# Nanobody design against a DUF1292 domain-containing protein

Target, a DUF1292 domain-containing protein: MKVDTIVEMENGENFYIADETVQNGVKYYLANKVDENDEPTTDTKIFKETLDGNDIYLDVVKDESELNYLGAIFLANFSNDLEEEA

Starting nanobody (numbered sequentially along the chain): QVQLQESGGGLVQAGGSLRLSCAASGNTFSIRGAGWYRQAPGKERELVAGILDFDLIFYADSVKGRFTISRDNAKNTVYLQMNSLKPEDTAVYYCAVVVTRPGSPRYRYAYWGQGTQVTVSS

Backbone model:
């Protein structure tokens, strides 16, 4: 999945990919569900990428310890992407 | 430019409570993420609690069940409710806020507060 794109999940829901990270060789995505106008909403999920042969699956991260770990990483990525406004 | 005003720190006895506030002001913006970090003397700064948008809330293991992060979108303010405080919670607490602006909603800007001291006596 590419950052700054909209992807369709198997259930037909569409998500905007806001950020990504790789932790211990596993790729994760920060994503926002989009509305009918392809505008990102505040419905935020973290997806874990799972490879099964040639197929790529995205599963919602639900484990509290994983969410705490990944949430901190994504928040830090936002905090480090600054240019200060003049 | 966004400015952050932190408040609510101070001295409190163990078992007590404090509520930290981080008010963001400035030109038009939308808060997309926020976090509270703390740093005790001789230790690295650590994330205590974070929120991405309204739905994804997360906490350090050491504060789970005791601390609650929240936000008031109408006031552009992020809160940290700290209950059952312990001496090891003593630190300078910093808020960080990530915003977007109209016209460029994919660009993100982060701002840091100056820090507020929390001291928990035994």

All structures and outcomes here are computed predictions, and none has been tested by experiment.

## Contacts from the three CDRs

The first variant makes the swaps R32L, L56I and A110F, one in each CDR, and predicted affinity rises sharply. The starting nanobody cannot be placed reliably on the target. Now its Leu32 rests on target Thr42, Ile56 sits against Thr44, Ile46 and Leu67, and Phe110 covers Phe78, Ser79 and Leu82. These nonpolar side chains plausibly suit a largely hydrophobic surface, though their individual shares are unknown. All three are kept, and this variant becomes the baseline.

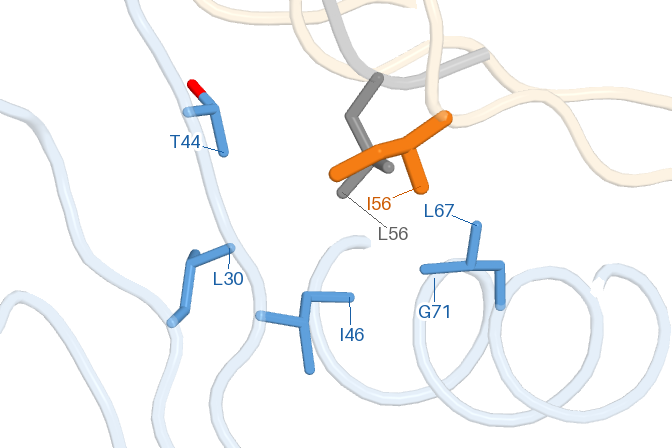
L56I near target Thr44, Ile46 and Leu67, with the old side chain gray, the new one orange and target residues blue. Each close-up shows one of several predicted models, with close polar atoms joined by dashes; a bond that most other predictions lack is treated as absent in the text.

With D53Y and I56W in CDR2, the design scores far below the baseline. Binder Asp53 lies near the like-charged target Asp43 but hydrogen-bonds to the backbone of Thr44, beside the patch Ile56 occupies. The variant has no dependable placement, perhaps because two large rings crowd this strand.

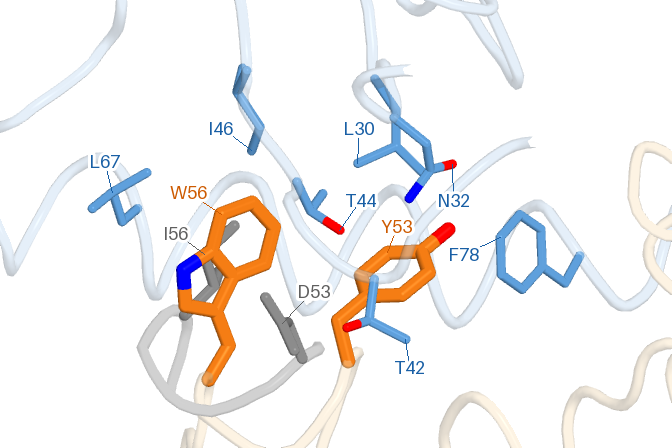
I56W and D53Y near target Thr42, Thr44, Ile46 and Leu67.

F58I, Y59H and F110S together come out behind in the prediction. Binder Ile58 keeps the contacts of Phe58 with the target helix at Asn68, Gly71, Ala72 and Leu75, but His59 loses the backbone hydrogen bond to Asn68. Ser110 trades the ring's contacts for hydrogen bonds to target Asp81 and the Phe78 backbone. The nanobody moves, and the new polar bonds may not repay the lost hydrophobic burial.

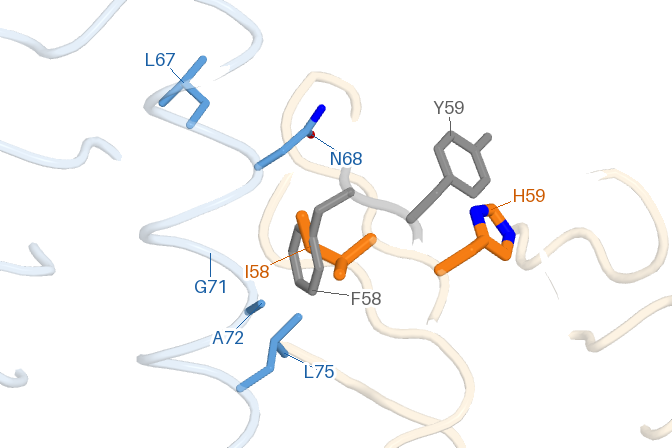
F58I and Y59H beside target Asn68, Gly71, Ala72 and Leu75.

## The target's strands and acidic loop

Predicted affinity falls steeply with L32H, L52Y and R106N, and the binding mode becomes uncertain. In the baseline, binder Leu32 meets target Thr42, while Leu52 only grazes Leu30, Gly71 and Leu75. Arg106, in CDR3, forms a salt bridge with target Asp4 and lies against Tyr16 and Pro40. Losing that charge could matter, as could putting polar groups in place of the leucines.

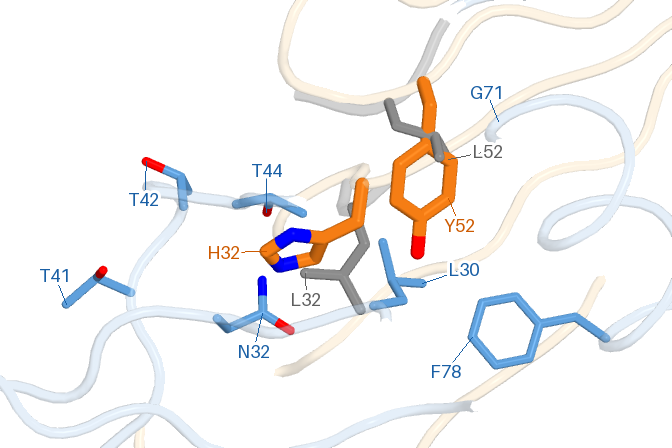
L52Y and L32H near target Leu30, Thr42, Thr44 and Gly71.

Combining L32F, D53S and R101P leaves predicted affinity essentially unchanged. Binder Phe32 reaches target Leu30 and Phe78 instead of Thr42. Ser53 still hydrogen-bonds to Thr44, without a negative charge near Asp43, while Pro101 gives up the salt bridge from Arg101 to Glu85. Gains and losses may cancel, and the baseline stays.

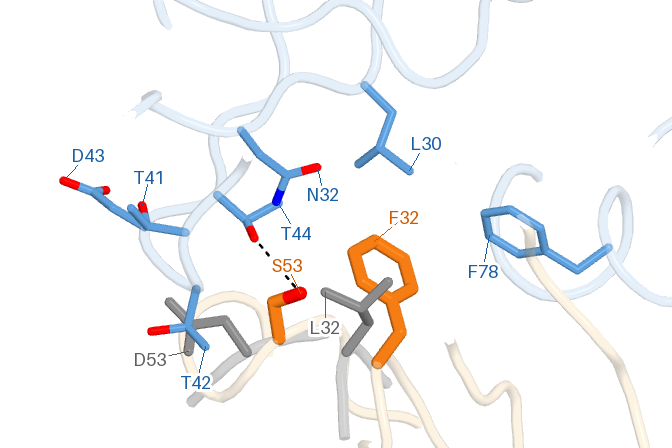
D53S and L32F near target Leu30, Asp43, Thr44 and Phe78.

The variant carrying L32R, D55G and S104D is far inferior by the score, with no trustworthy position on the target. Binder Asp55 only brushes target Thr44 and Leu67, and Ser104 has no lasting partner, so the clearest contact at stake is that of Leu32 with Thr42. Restoring arginine there is a suspect, although glycine could also loosen CDR2 and aspartate could repel this acidic target.

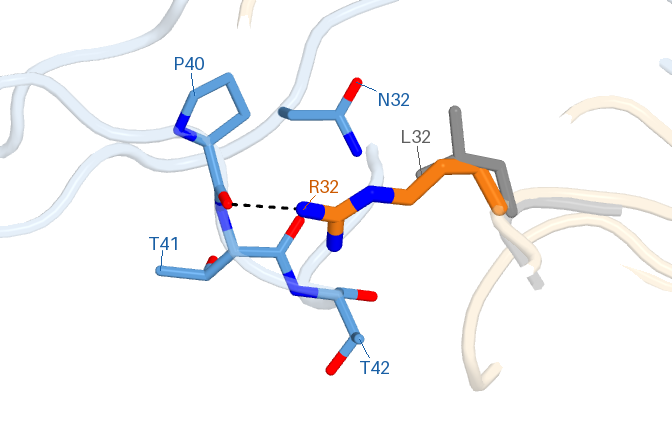
L32R near target Asn32, Pro40 and Thr42.

## The helix and its surroundings

With Y59F, R108P and F110N, predicted affinity decreases. Binder Phe59 lacks the backbone bond to target Asn68. Pro108 still touches Phe78 but loses the hydrogen bond from Arg108 to target Asn32. Asn110 bonds to the Phe78 backbone and stays near Leu82, yet leaves Ser79. As the nanobody settles differently, its Phe58 also loses Gly71 and Leu75, suggesting a weaker hold along the helix.

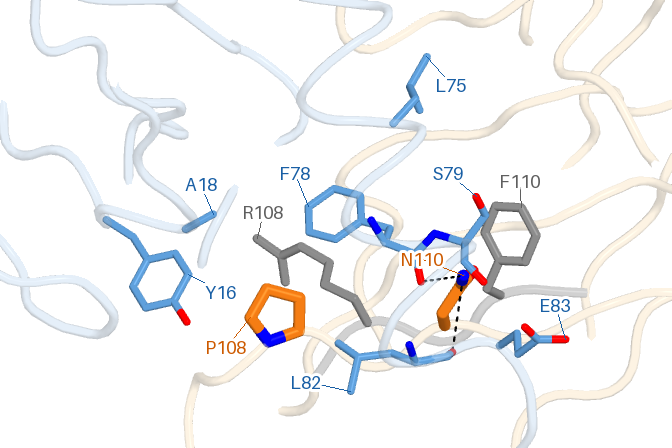
F110N and R108P near target Ala18, Phe78, Ser79 and Leu82.

D53E, I57M and P105Q put the design far behind in the prediction, and no convincing complex emerges. Glutamate lengthens binder residue 53 while keeping its charge, which could disturb the bond to target Thr44 or worsen repulsion from Asp43. Glutamine replaces the rigid Pro105 that rests on target Glu39 and Pro40. Binder Ile57 has only a glancing contact with Asn68 to lose.

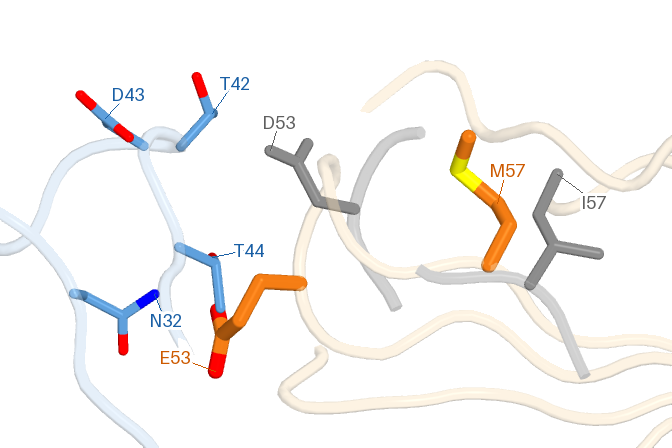
D53E and I57M with target Thr42, Asp43 and Thr44.

A large drop in predicted affinity follows A34K, F58Q and R106N. Lysine puts a long, charged chain where binder Ala34 just reaches target Leu75. Glutamine removes the Phe58 ring from the helix, and asparagine again takes away the charge that pairs Arg106 with target Asp4. Any of these could explain why the docking becomes unreliable.

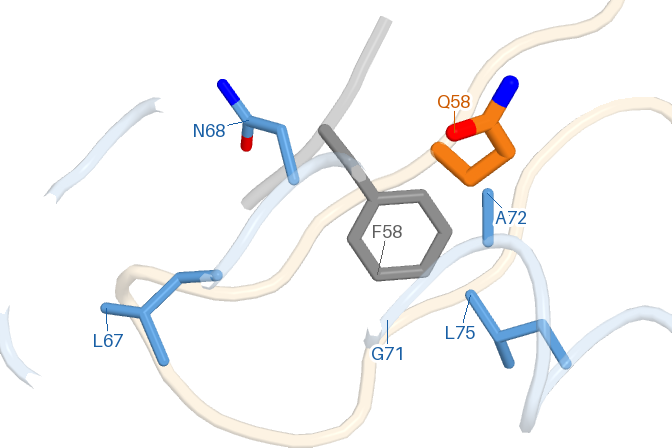
F58Q beside target Asn68, Gly71, Ala72 and Leu75.

## CDR1 and CDR2 around target Thr42 and Leu30

I31S, L32T and Y59L score far below the baseline, without a well-defined complex. Binder Ile31 touches target Thr42 lightly and Leu32 more fully, so small polar replacements probably strip nonpolar surface from that contact. The bond from binder Tyr59 to Asn68 uses its backbone, but earlier variants changing this side chain lost it too.

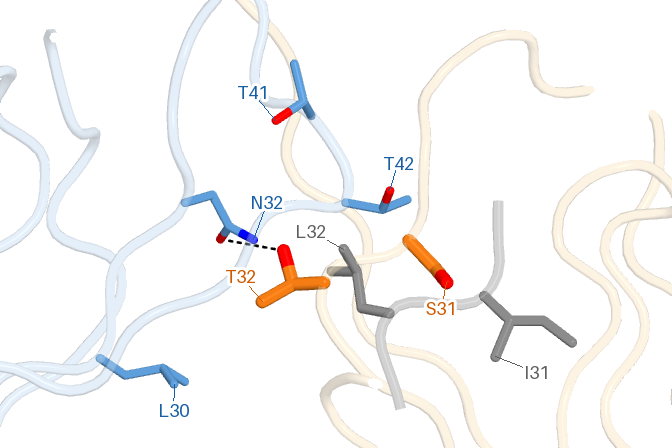
L32T and I31S near target Thr41 and Thr42.

For L32Q, L52K and Y59W, predicted affinity decreases greatly and the placement is again doubtful. Binder residue 32 turns polar beside target Thr42, and the tyrosine that bonds to Asn68 is replaced. Lysine brings a charge to where Leu52 skims target Leu30, Gly71 and Leu75, a nonpolar spot where burying it would probably be costly.

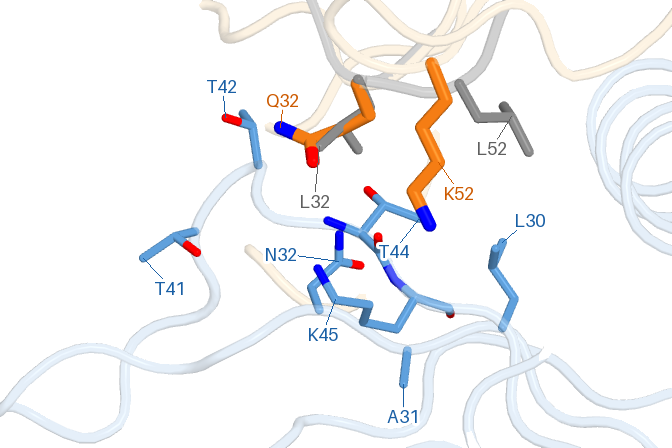
L52K and L32Q, laid onto the baseline's pose, near target Leu30, Thr42 and Thr44.

The next variant, with L32R, L52F and R101F, comes out far behind in the prediction. It replaces the binder leucine on target Thr42, enlarges the one near Leu75 and removes the arginine paired with Glu85. No reliable structure is available to separate these effects, but every design so far with Arg32 has lacked one.

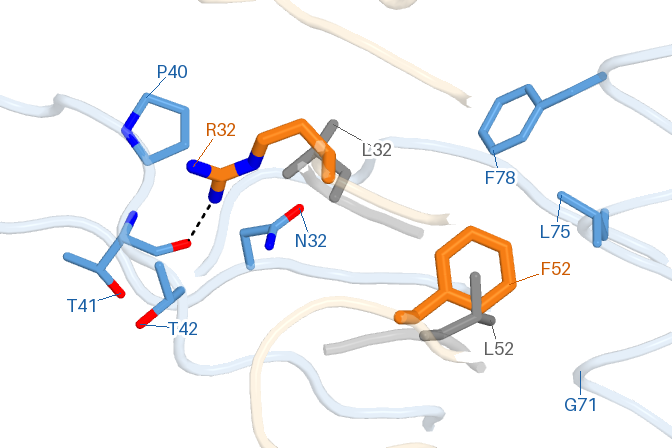
L52F and L32R near target Thr42, Gly71, Leu75 and Phe78.

## CDR3 and the hydrophobic patches

I56V, R106F and R108F are much inferior by the score, leaving the binding mode unresolved. Valine shortens the binder side chain facing target Thr44, Ile46 and Leu67. The phenylalanines can make neither the salt bridge from Arg106 to target Asp4 nor the hydrogen bond from Arg108 to target Asn32. Removing two positive charges may also weaken attraction to the acidic surface.

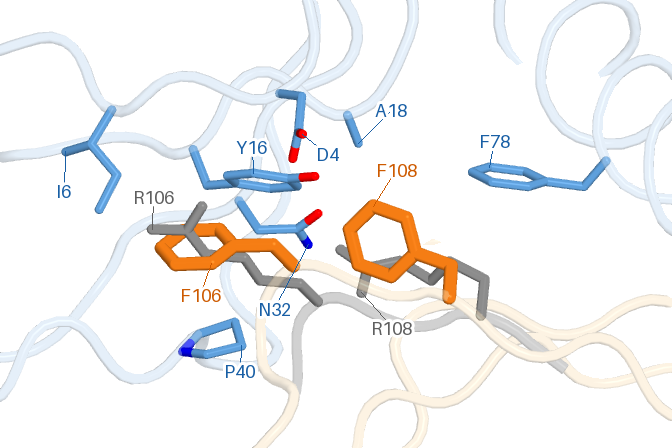
R108F and R106F near target Asp4, Tyr16, Asn32 and Phe78.

Predicted affinity falls a long way with I57N and P105K, and the nanobody finds no clear site. Its Ile57 scarcely meets target Asn68, while Pro105 lies on Glu39 and Pro40. Lysine might seem a good partner for Glu39, so charge does not explain the result. The original residues may instead help hold their loops in shape.

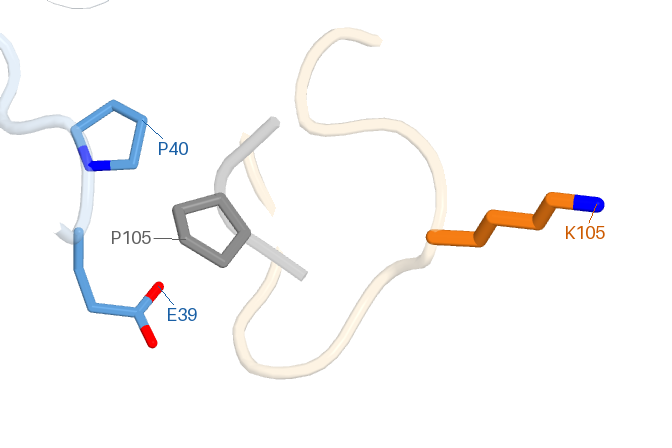
P105K, laid onto the baseline's pose, beside target Glu39 and Pro40.

With L52F and Y109T, predicted affinity increases. Where leucine made only light contact, binder Phe52 nestles among target Leu30, Thr44, Phe74, Leu75 and Phe78, between the strands and the helix. Thr109 gives up the tyrosine's contact with Glu85 and just brushes Leu82. Better filling of the hydrophobic pocket is the likely cause, though the swaps are not separated. The earlier variant with L52F may therefore have suffered from its other swaps. This pair joins the baseline.

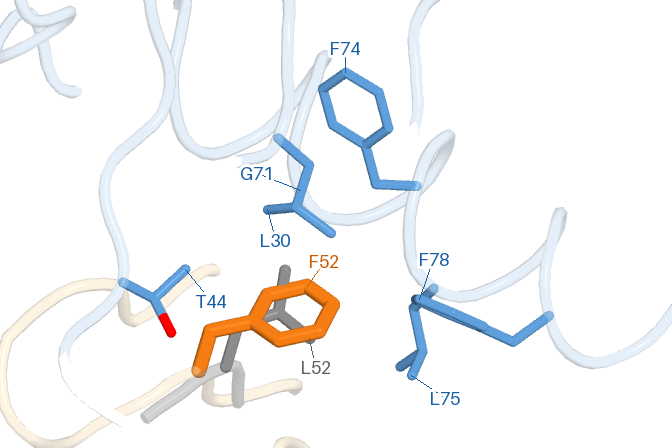
L52F among target Leu30, Thr44, Phe74, Leu75 and Phe78.

S30I, R101P and P102R come out ahead of that new baseline in the prediction. Binder Ile30 leans on target Pro40, whereas serine only grazed Thr42. Arg102 forms a salt bridge with Glu39, from a position that had no stable contact. Arg101 has no regular partner in this baseline, so proline there probably costs little. Elsewhere, binder Leu32 moves from Thr42 to target Asn32, and Ile57 gains a backbone bond to Asn68. All three swaps are carried forward.

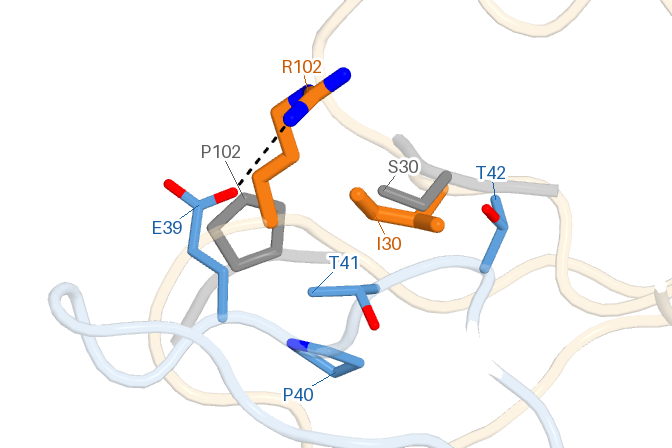
S30I and P102R near target Glu39, Pro40 and Thr42, with the old binder laid onto the new pose.

The combination G35F, R106Y and R108V scores below the updated baseline. Binder Phe35 adds contact with target Leu75 and Phe78. Tyr106 reaches Ile6, Tyr16 and Pro40 and bonds to the Asp38 backbone, where Arg106 had become marginal. However, Val108 loses the salt bridge that Arg108 now makes with Asp4, along with its bond to the Ala18 backbone. These losses, and the vanished bond from binder Ile57 to Asn68, may outweigh the added packing.

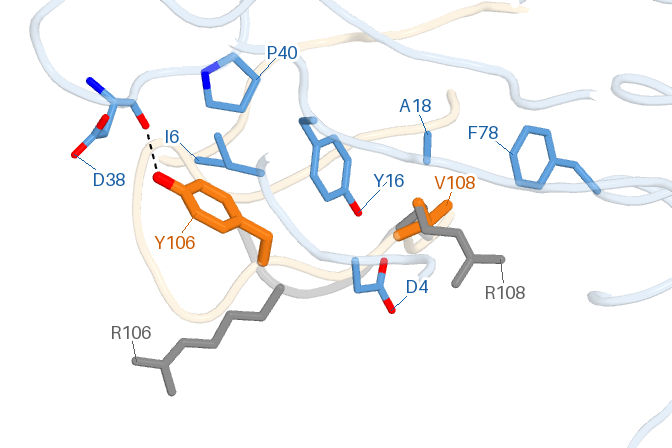
R108V and R106Y near target Asp4, Tyr16, Ala18 and Pro40.

V98R, P105L and Y111H make the design far inferior by the score. Binder Arg98 touches target Phe78 as valine did, but brings a charge to that hydrophobic surface. Leu105 keeps Tyr16 and Pro40, adding Ile6 and a backbone bond to Tyr16, while His111 loses the tyrosine's contact with Glu85. Binder Arg108 also leaves Phe78, and Ile57 loses its bond to Asn68. These contacts only partly explain so large a drop.

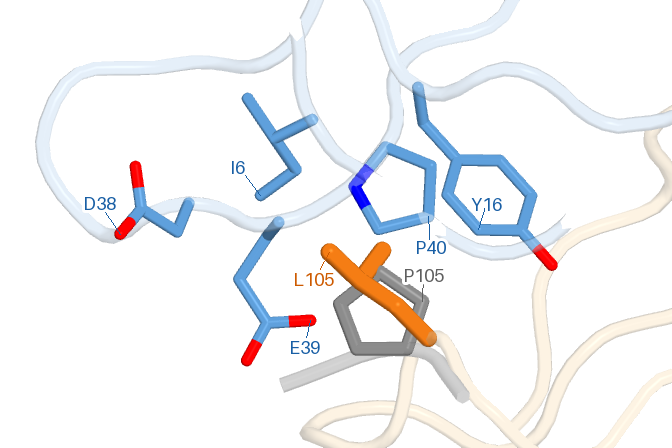
P105L near target Ile6, Tyr16 and Pro40.

## What the target wants from a binder

The best design carries S30I, R32L, L52F, L56I, R101P, P102R, Y109T and A110F. It scores far above the start, and its interface is predicted with confidence.

Final sequence: QVQLQESGGGLVQAGGSLRLSCAASGNTFIILGAGWYRQAPGKERELVAGIFDFDIIFYADSVKGRFTISRDNAKNTVYLQMNSLKPEDTAVYYCAVVVTPRGSPRYRTFYWGQGTQVTVSS

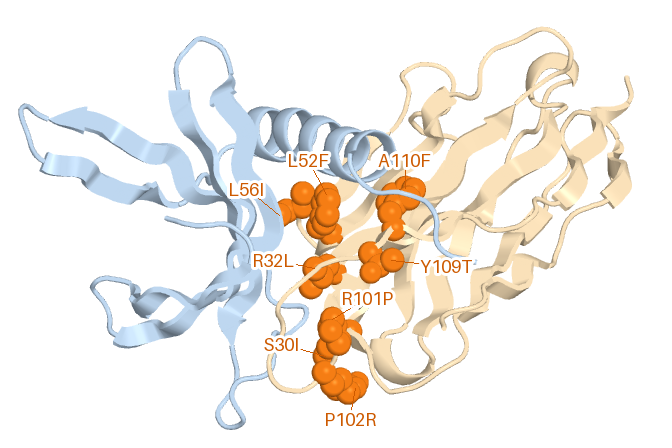
The whole final complex, with the target pale blue, the binder pale orange and side chains that differ from the start as orange spheres.

The predictions favor a hydrophobic center. Binder Phe52 fills the pocket by target Leu30, Phe74, Leu75 and Phe78, and Ile56 meets Ile46 and Leu67. Phe58 lies along the helix, while Val98 and Phe110 cover target Phe78. Position 32 appears to need a nonpolar residue such as leucine or phenylalanine.

At the rim, they favor arginines placed against acids, with binder Arg102 at target Glu39 and Arg108 at Asp4. Binder Ile30 and Pro105 rest on target Pro40, and a short hydrogen-bonding residue at position 53 meets Thr44.

Since swaps always come in groups, the cautions are inferences. The predictions argue against polar or charged residues in the hydrophobic center, bulkier side chains at binder positions 53 and 56, replacing Tyr59 or Pro105, and trading away Arg108 for more nonpolar contact.